# Design review: a minibinder for an Agaricus bisporus inhibitor I9 domain

A loop tyrosine marks this site on the inhibitor I9 domain-containing protein of Agaricus bisporus. Proline, leucine and methionine follow it closely, and the neighbouring strands mix small hydrophobic residues with charged ones.

Target sequence: MPRVIISFQTDITDDEMNKAINDIKANGGTIKDDYRPLMKAVAADIPESYTGRLTDDKLVKNIELDSVVTTQAM

Starting 84-residue minibinder: MSKEVRKALKEIRKKADAFLGIKLSIFKKNPTKEKADDLLKIADEFLSNAKYYYEKKTGNSKALTKEVIEYRREFKAELQAALN

Computed backbone of the complex, before any changes:
Amino acid sequence: MPRVIISFQTDITDDEMNKAINDIKANGGTIKDDYRPLMKAVAADIPESYTGRLTDDKLVKNIELDSVVTTQAM
Amino acid sequence: MSKEVRKALKEIRKKADAFLGIKLSIFKKNPTKEKADDLLKIADEFLSNAKYYYEKKTGNSKALTKEVIEYRREFKAELQAALN
Repeated sequence: MPRVIISFQTDITDDEMNKAINDIKANGGTIKDDYRPLMKAVAADIPESYTGRLTDDKLVKNIELDSVVTTQAM
Repeated sequence: MSKEVRKALKEIRKKADAFLGIKLSIFKKNPTKEKADDLLKIADEFLSNAKYYYEKKTGNSKALTKEVIEYRREFKAELQAALN
């Protein structure tokens, strides 16, 4: 399960961010760290199938995956 | 130095290692000067926010300033080493 940093738009509210975090958990993700108030970002382990939904979320500014070859694998 | 300040310094270091360390790991796989410059800007934002927050929480600017300056130097050195 890939580890990522999910960065949110700077104007996201805490309530909106809490909702996004809860949605990540509901879809099989685990929050590893919450960087508030230092950054509006979290570290999470998320299913690869869910990362596409996050990139489509307008409140998500950026997702950085450990880019071991697409893979996984390698 | 108070226990609160020592806790704040440990928290800053722990969170910076986690947040910036993941970004550094990704950067090291394909390092470029442009990416290094971008990461240093991100590190500056993180460290500035950390200094501001913990100064207000602890009332101690001197120790916090020293810690964030030291961390930035270490992080920049990691970026430069990966480019060589």

Every structure and binding outcome here was computed, and none came from an experiment.

In the starting design, the binder's first helix laid Phe19 against target Tyr35 and Met39, and Ile22 against target Ile5, while its Lys23 and Ile26 met target Glu64. On the second helix, Glu45, Phe46, Asn49, Ala50 and Tyr53 covered the target loop from Pro37 to Met39. Each round applied script-chosen edits to the best binder so far, called the reference.

## The second helix at the target loop

Round 1 changed phenylalanine 46 to tryptophan. Predicted affinity went down, and the starting design remained the reference. Binder Phe46 had rested against target Leu38 and Met39, whereas the variant could not be placed with confidence. The larger ring may not have fitted against the loop.

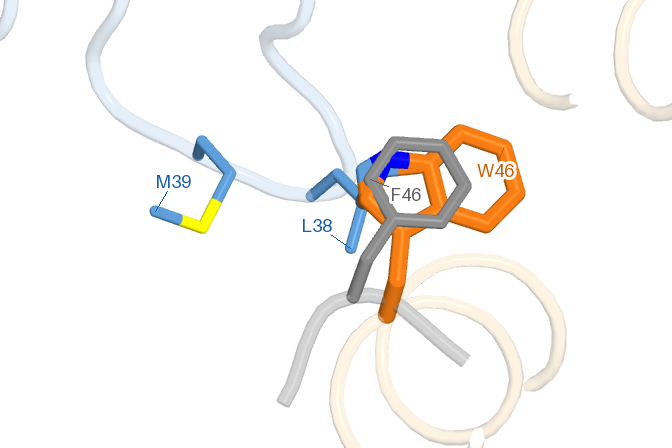
Phenylalanine 46 to tryptophan beside target Leu38 and Met39, with the old side chain gray, the new one orange and target residues blue. These views use one predicted model apiece and draw its polar contacts as dashes; some don't hold up in repeat predictions, and the text doesn't count them.

## The edge at target Asp33 and Asp34

Round 2 changed lysine 7 to alanine and lysine 14 to arginine, both on the first helix. Our model estimated that the pair boosted binding, and both edits entered the reference. Neither lysine had held a lasting contact, nor did Ala7, but Arg14 formed a salt bridge with target Asp33. Arginine's long reach and broad charged group probably explained the gain, although the edits were not separated.

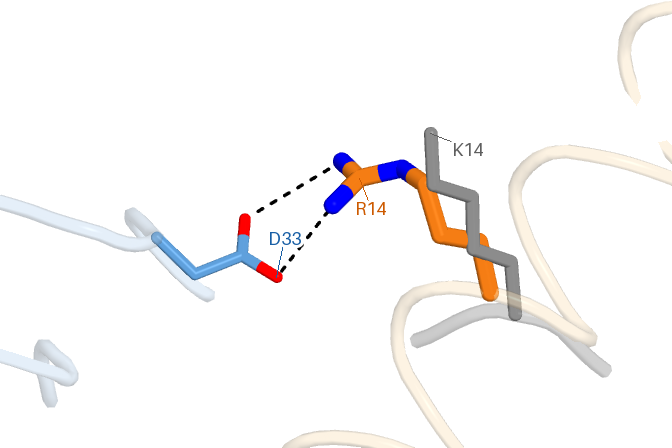
Lysine 14 to arginine beside target Asp33.

Round 3 changed lysine 15 to glutamate, alanine 18 to aspartate and asparagine 49 to lysine. The set was expected to weaken binding and was dropped. Binder Lys15 and Asn49 had hydrogen-bonded to the target backbone at Asp34 and Leu38 respectively, and Ala18 had touched target Tyr35. No reliable complex emerged, perhaps because the new carboxylates faced an already acidic edge or because those backbone bonds were disturbed.

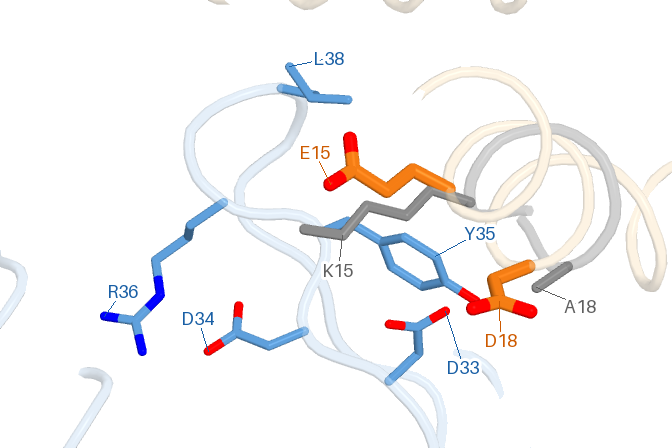
Lysine 15 to glutamate and alanine 18 to aspartate, laid onto the reference pose near target Asp33, Asp34 and Tyr35.

## The periphery of the second helix

Round 4 changed glutamate 34 to tyrosine. Predicted affinity stayed about the same, and the edit was not kept. Neither side chain engaged the target consistently, which fitted the neutral result. Elsewhere, binder Ile22 lost a contact with target Arg3 at no evident cost.

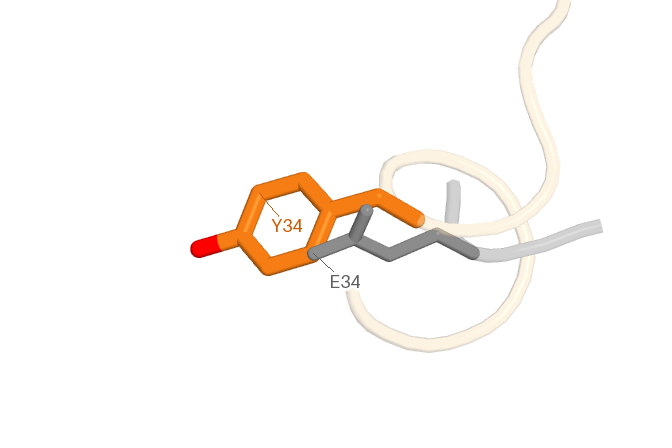
Glutamate 34 to tyrosine, with no target residue close enough to be drawn.

## Around target Ile5, Tyr35 and Asp66

Round 5 changed aspartate 17 to asparagine, isoleucine 22 to valine and lysine 33 to arginine. Our model estimated a large boost in binding, and this variant became the reference. Binder Val22 kept isoleucine's contacts with target Ile5 and Asp66 but not Arg3, and binder Phe19 now reached target Ala41. Binder positions 17 and 33 had no stable partner before or after. A smaller side chain may have let the first helix settle closer, and removing a negative charge may have suited the acidic site, but no edit could be credited alone.

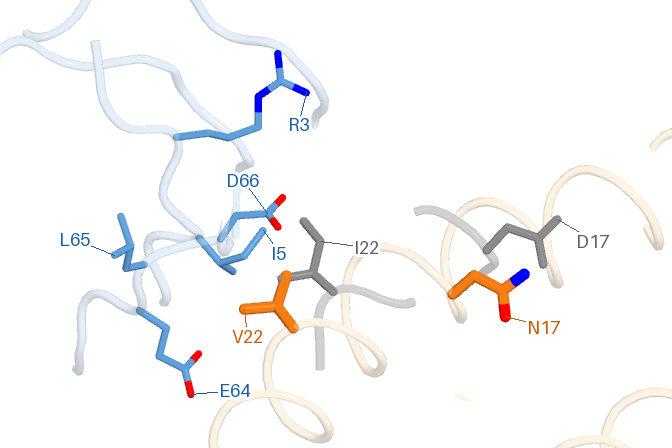
Isoleucine 22 to valine and aspartate 17 to asparagine, with target Arg3, Ile5 and Asp66.

Round 6 changed alanine 18 to histidine. The edit was expected to improve binding and was carried forward. Where alanine had only leaned on target Tyr35, histidine hydrogen-bonded to target Tyr35 and Asp66 and lay against Ile5. Binder Lys15 also gained a salt bridge with target Asp33. A compact ring able to donate and accept hydrogen bonds seemed well matched to this partly polar, partly hydrophobic patch.

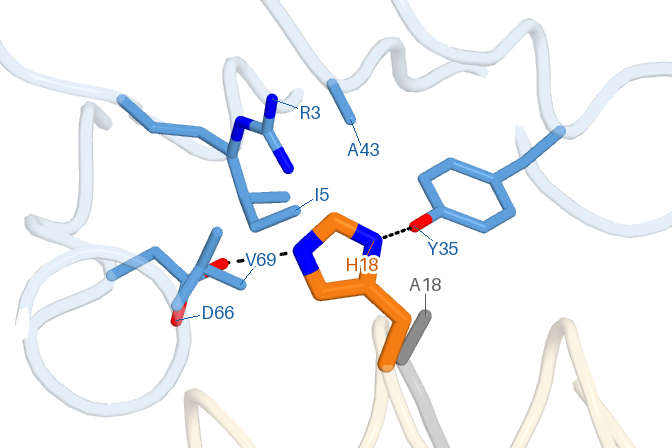
Alanine 18 to histidine among target Ile5, Tyr35 and Asp66.

Round 7 changed histidine 18 to aspartate, glutamate 45 to phenylalanine and tyrosine 53 to isoleucine. Predicted affinity fell sharply, and the reference stood. The edits replaced the histidine along with the side chains resting on target Met39 and Pro37, and left the binder's placement uncertain. Repulsion between binder Asp18 and target Asp66 was plausible, though the second-helix edits could also have contributed.

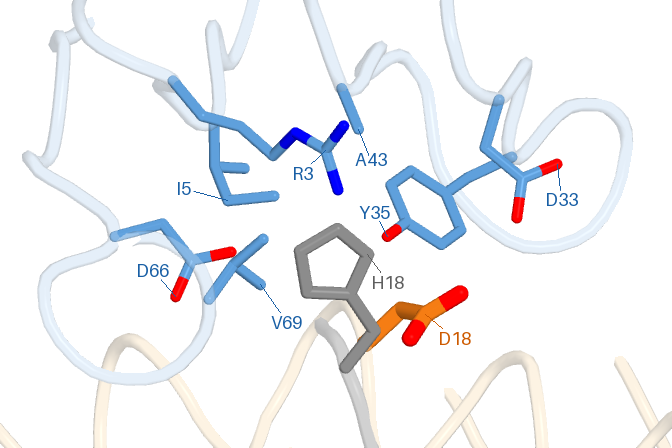
Histidine 18 to aspartate, laid onto the reference pose near target Ile5, Tyr35 and Asp66.

Round 8 changed histidine 18 to phenylalanine and valine 22 to serine. Our model estimated that binding was greatly diminished, so neither edit was kept. Binder Phe18 touched target Tyr35, Ala43 and Asp66 but could not supply histidine's hydrogen bonds. Binder Ser22 hydrogen-bonded to target Asp66, yet neither new residue covered target Ile5. The serine's bond apparently did not repay these losses.

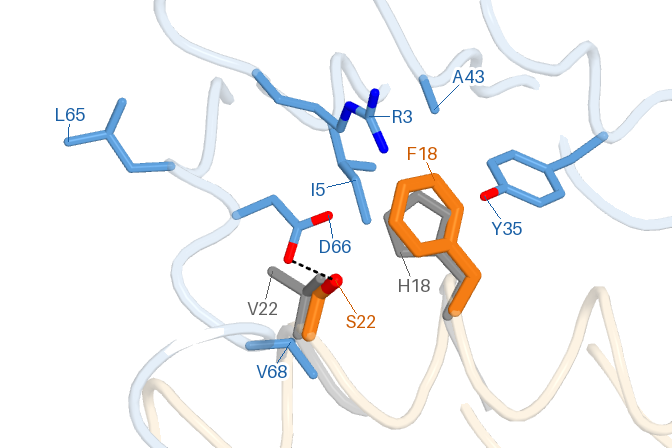
Histidine 18 to phenylalanine and valine 22 to serine, with target Ile5, Tyr35, Ala43 and Asp66.

Round 9 changed asparagine 17 to aspartate, histidine 18 to alanine and valine 22 to proline. The combination was expected to weaken binding severely and was discarded. It yielded no trustworthy pose from which to read contacts. The reversions restored a negative charge and removed the histidine's bonds to target Tyr35 and Asp66. Proline, which lacks a backbone amide hydrogen, may also have distorted the helix over target Ile5.

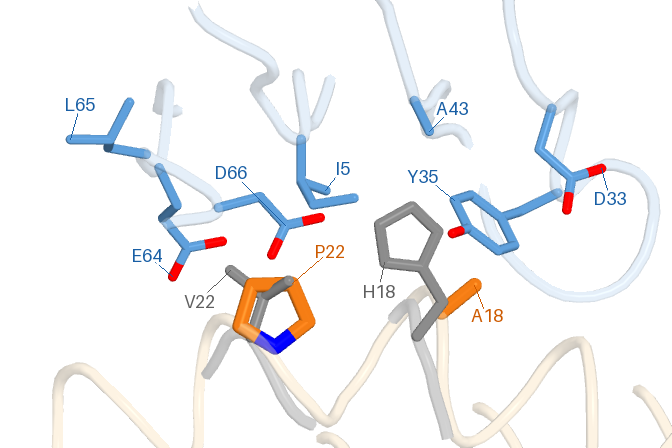
Histidine 18 to alanine and valine 22 to proline, laid onto the reference pose by target Ile5, Tyr35 and Asp66.

Round 10 changed histidine 18 to methionine, phenylalanine 19 to methionine and serine 25 to asparagine. Predicted affinity dropped steeply, leaving the reference unchanged. Binder Met18 traded histidine's partners for target Lys32, Asp33 and Ala43. Binder Met19 stayed on target Tyr35 and Met39, its backbone now hydrogen-bonding to the tyrosine, but lost Ile5 and Ala41. Binder Asn25 only grazed target Asp66 to Val68, as serine had grazed Val68, and binder Glu45 left target Met39. Flexible chains probably filled this surface less well than the rings had.

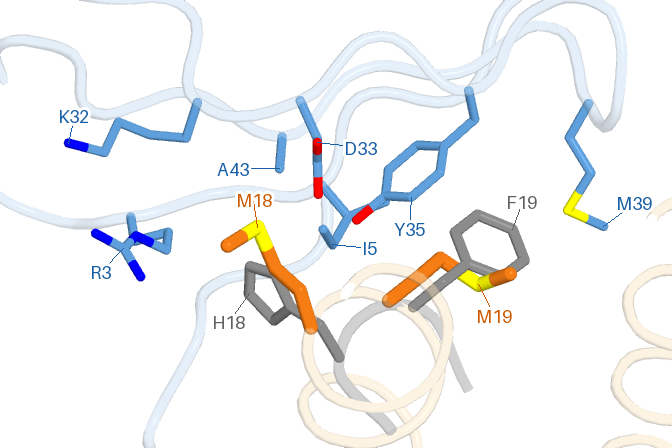
Histidine 18 and phenylalanine 19 each to methionine, with target Ile5, Asp33, Tyr35 and Met39.

## The target stretch from Asp33 to Met39

Round 11 changed phenylalanine 46 to methionine. Our model estimated that this diminished binding, and phenylalanine stayed. Methionine still met target Leu38 and Met39, but contacts shifted on the first helix. Binder Lys15 exchanged its salt bridge with target Asp33 for contact with Leu38 and a hydrogen bond to the Arg36 backbone, while binder His18 moved its packing from target Ile5 to Tyr35. The phenyl ring may therefore have helped seat the whole binder.

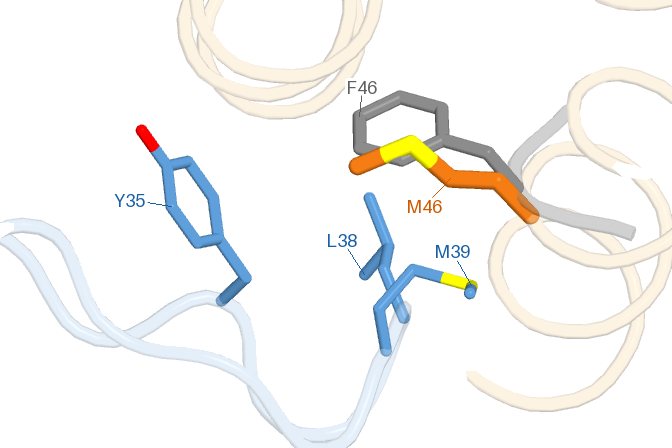
Phenylalanine 46 to methionine beside target Tyr35, Leu38 and Met39.

Round 12 changed arginine 14 to leucine. The edit was expected to weaken binding greatly and was not adopted. The salt bridge with target Asp33 vanished, and leucine found no lasting partner. Binder Lys15 also lost its bond to the target Asp34 backbone, and binder His18 came off target Ile5. This lone edit suggested that arginine anchored that part of the helix, supporting the reading of round 2.

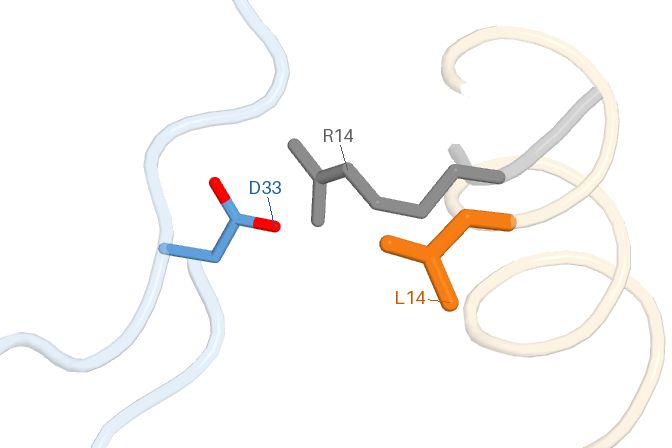
Arginine 14 to leucine beside target Asp33.

## The hydrophobic surface from target Ile5 to Leu38

Round 13 changed valine 22 to glutamine and tyrosine 54 to phenylalanine. Predicted affinity went far down, and the pair was set aside. Binder Gln22 kept target Ile5 but not Asp66, and Phe54 lacked tyrosine's faint contact with target Leu38. Binder His18 left target Ile5 and Asp66 to bond with and rest on Asp33, while binder Lys15 came away from target Tyr35. The longer, polar glutamine may have displaced the histidine one helical turn away.

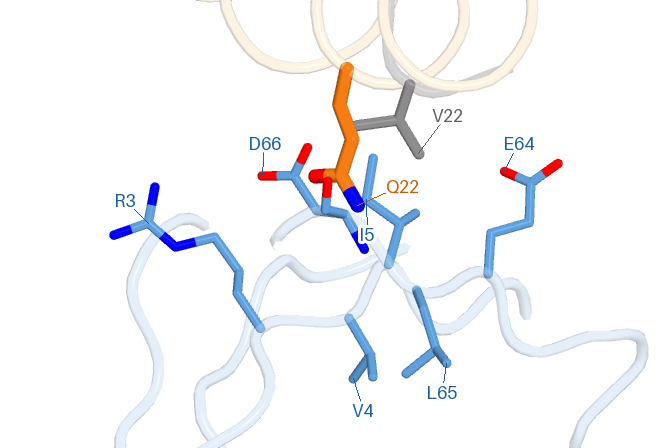
Valine 22 to glutamine near target Ile5, Glu64 and Asp66.

Round 14 changed phenylalanine 19 to leucine, valine 22 to leucine and glutamate 45 to isoleucine. Our model estimated much weaker binding, so the reference held. Binder Leu22 retained valine's partners, but Leu19 reached only target Tyr35 and Met39, and Ile45 lost hold of Met39. Binder Lys15 no longer bridged to target Asp33, nor did His18 touch target Ile5. Hydrophobicity alone seemed insufficient without a matching shape.

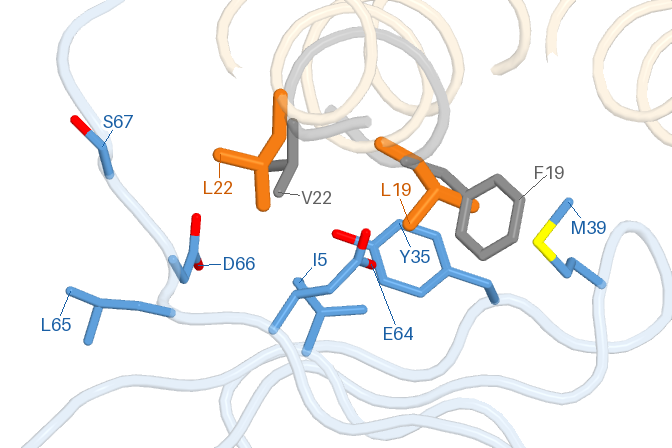
Phenylalanine 19 and valine 22 each to leucine, with target Ile5, Tyr35, Met39 and Asp66.

Round 15 changed alanine 50 to proline. This was expected to weaken binding by a wide margin, and alanine was retained. Binder Ala50 had sat against target Leu38, but the variant had no dependable bound arrangement. Proline probably disrupted the second helix where it crossed the target loop.

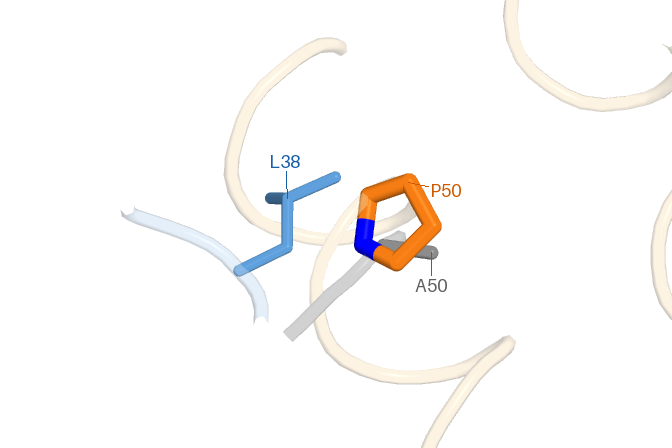
Alanine 50 to proline beside target Leu38.

## Between target Tyr35 and Asp66

Round 16 changed histidine 18 to threonine. Predicted affinity went down, and histidine remained. Threonine preserved the hydrogen bond to target Tyr35 but reached neither Asp66 nor Ile5. A short polar side chain apparently did only part of the ring's work.

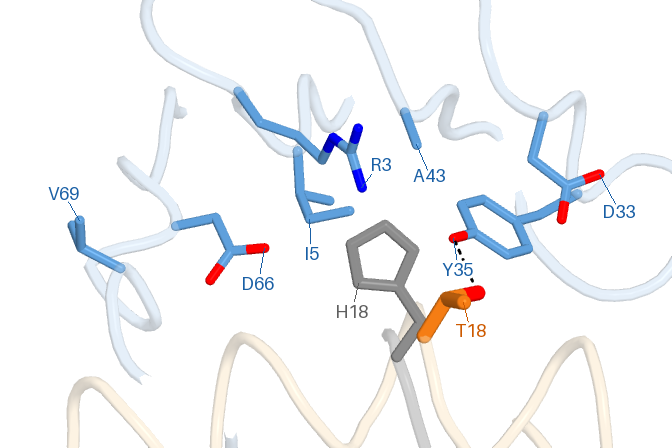
Histidine 18 to threonine among target Ile5, Tyr35 and Asp66.

Round 17 changed histidine 18 to lysine and alanine 50 to isoleucine. Our model estimated a large loss of binding, and both edits were dropped. The variant could not be positioned reliably. Lysine may have failed to link target Tyr35 and Asp66 despite its positive charge, or isoleucine may have crowded target Leu38 where alanine had fitted.

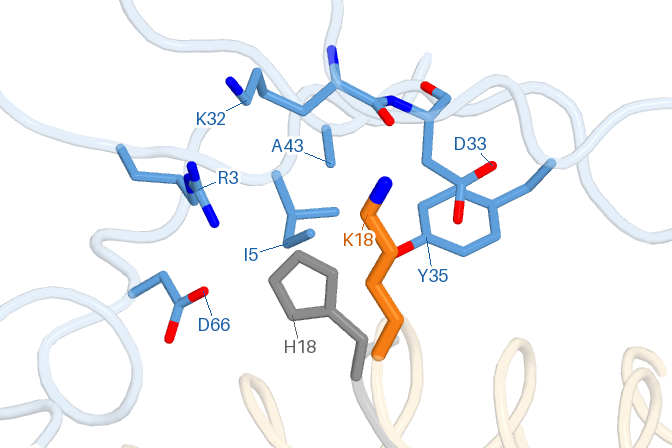
Histidine 18 to lysine, laid onto the reference pose near target Asp33, Tyr35 and Asp66.

## The whole interface

The best design was the reference established in round 6, predicted to bind far better than the start. It carried lysine 7 to alanine, lysine 14 to arginine, aspartate 17 to asparagine, alanine 18 to histidine, isoleucine 22 to valine and lysine 33 to arginine.

Final sequence: MSKEVRAALKEIRRKANHFLGVKLSIFKKNPTREKADDLLKIADEFLSNAKYYYEKKTGNSKALTKEVIEYRREFKAELQAALN

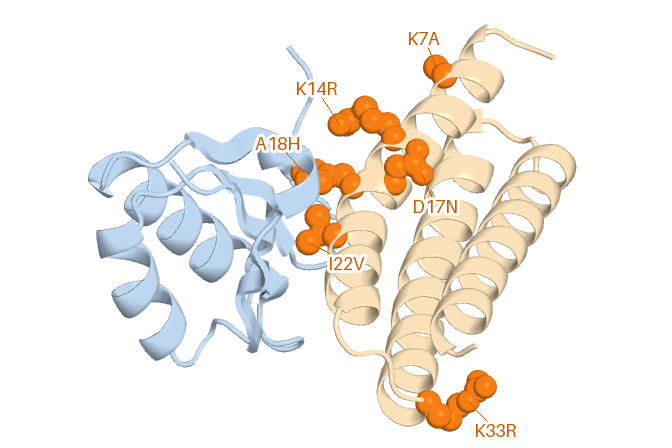
The whole final complex, with the target pale blue, the binder pale orange and side chains that differ from the start as orange spheres.

On the binder's first helix, the predictions favored positive charges flanking a closely fitted centre. Arg14 and Lys15 paired with target Asp33, while at the other end Lys23 and Ile26, never edited, met target Glu64. Between them, the preferred residues were a hydrogen-bonding histidine at 18 to link target Tyr35 and Asp66, a phenylalanine at 19 to span target Ile5, Tyr35, Met39 and Ala41, and a small hydrophobic valine at 22 over target Ile5.

On the second helix, they favored phenylalanine at 46 against target Leu38 and Met39, over either a larger ring or a flexible chain. Binder Glu45, Ala50 and Tyr53 completed the cover of that loop, with Asn49 bonding to its backbone. Single edits supported the choices at binder positions 14, 18 and 46, whereas those at 15, 19, 22, 45, 49 and 53 rested on combined edits and were less certain. The predictions argued against proline in either contact helix, acidic residues facing the target's aspartates, and replacements that gave up the salt bridge at binder position 14 or the hydrogen bonds at 18.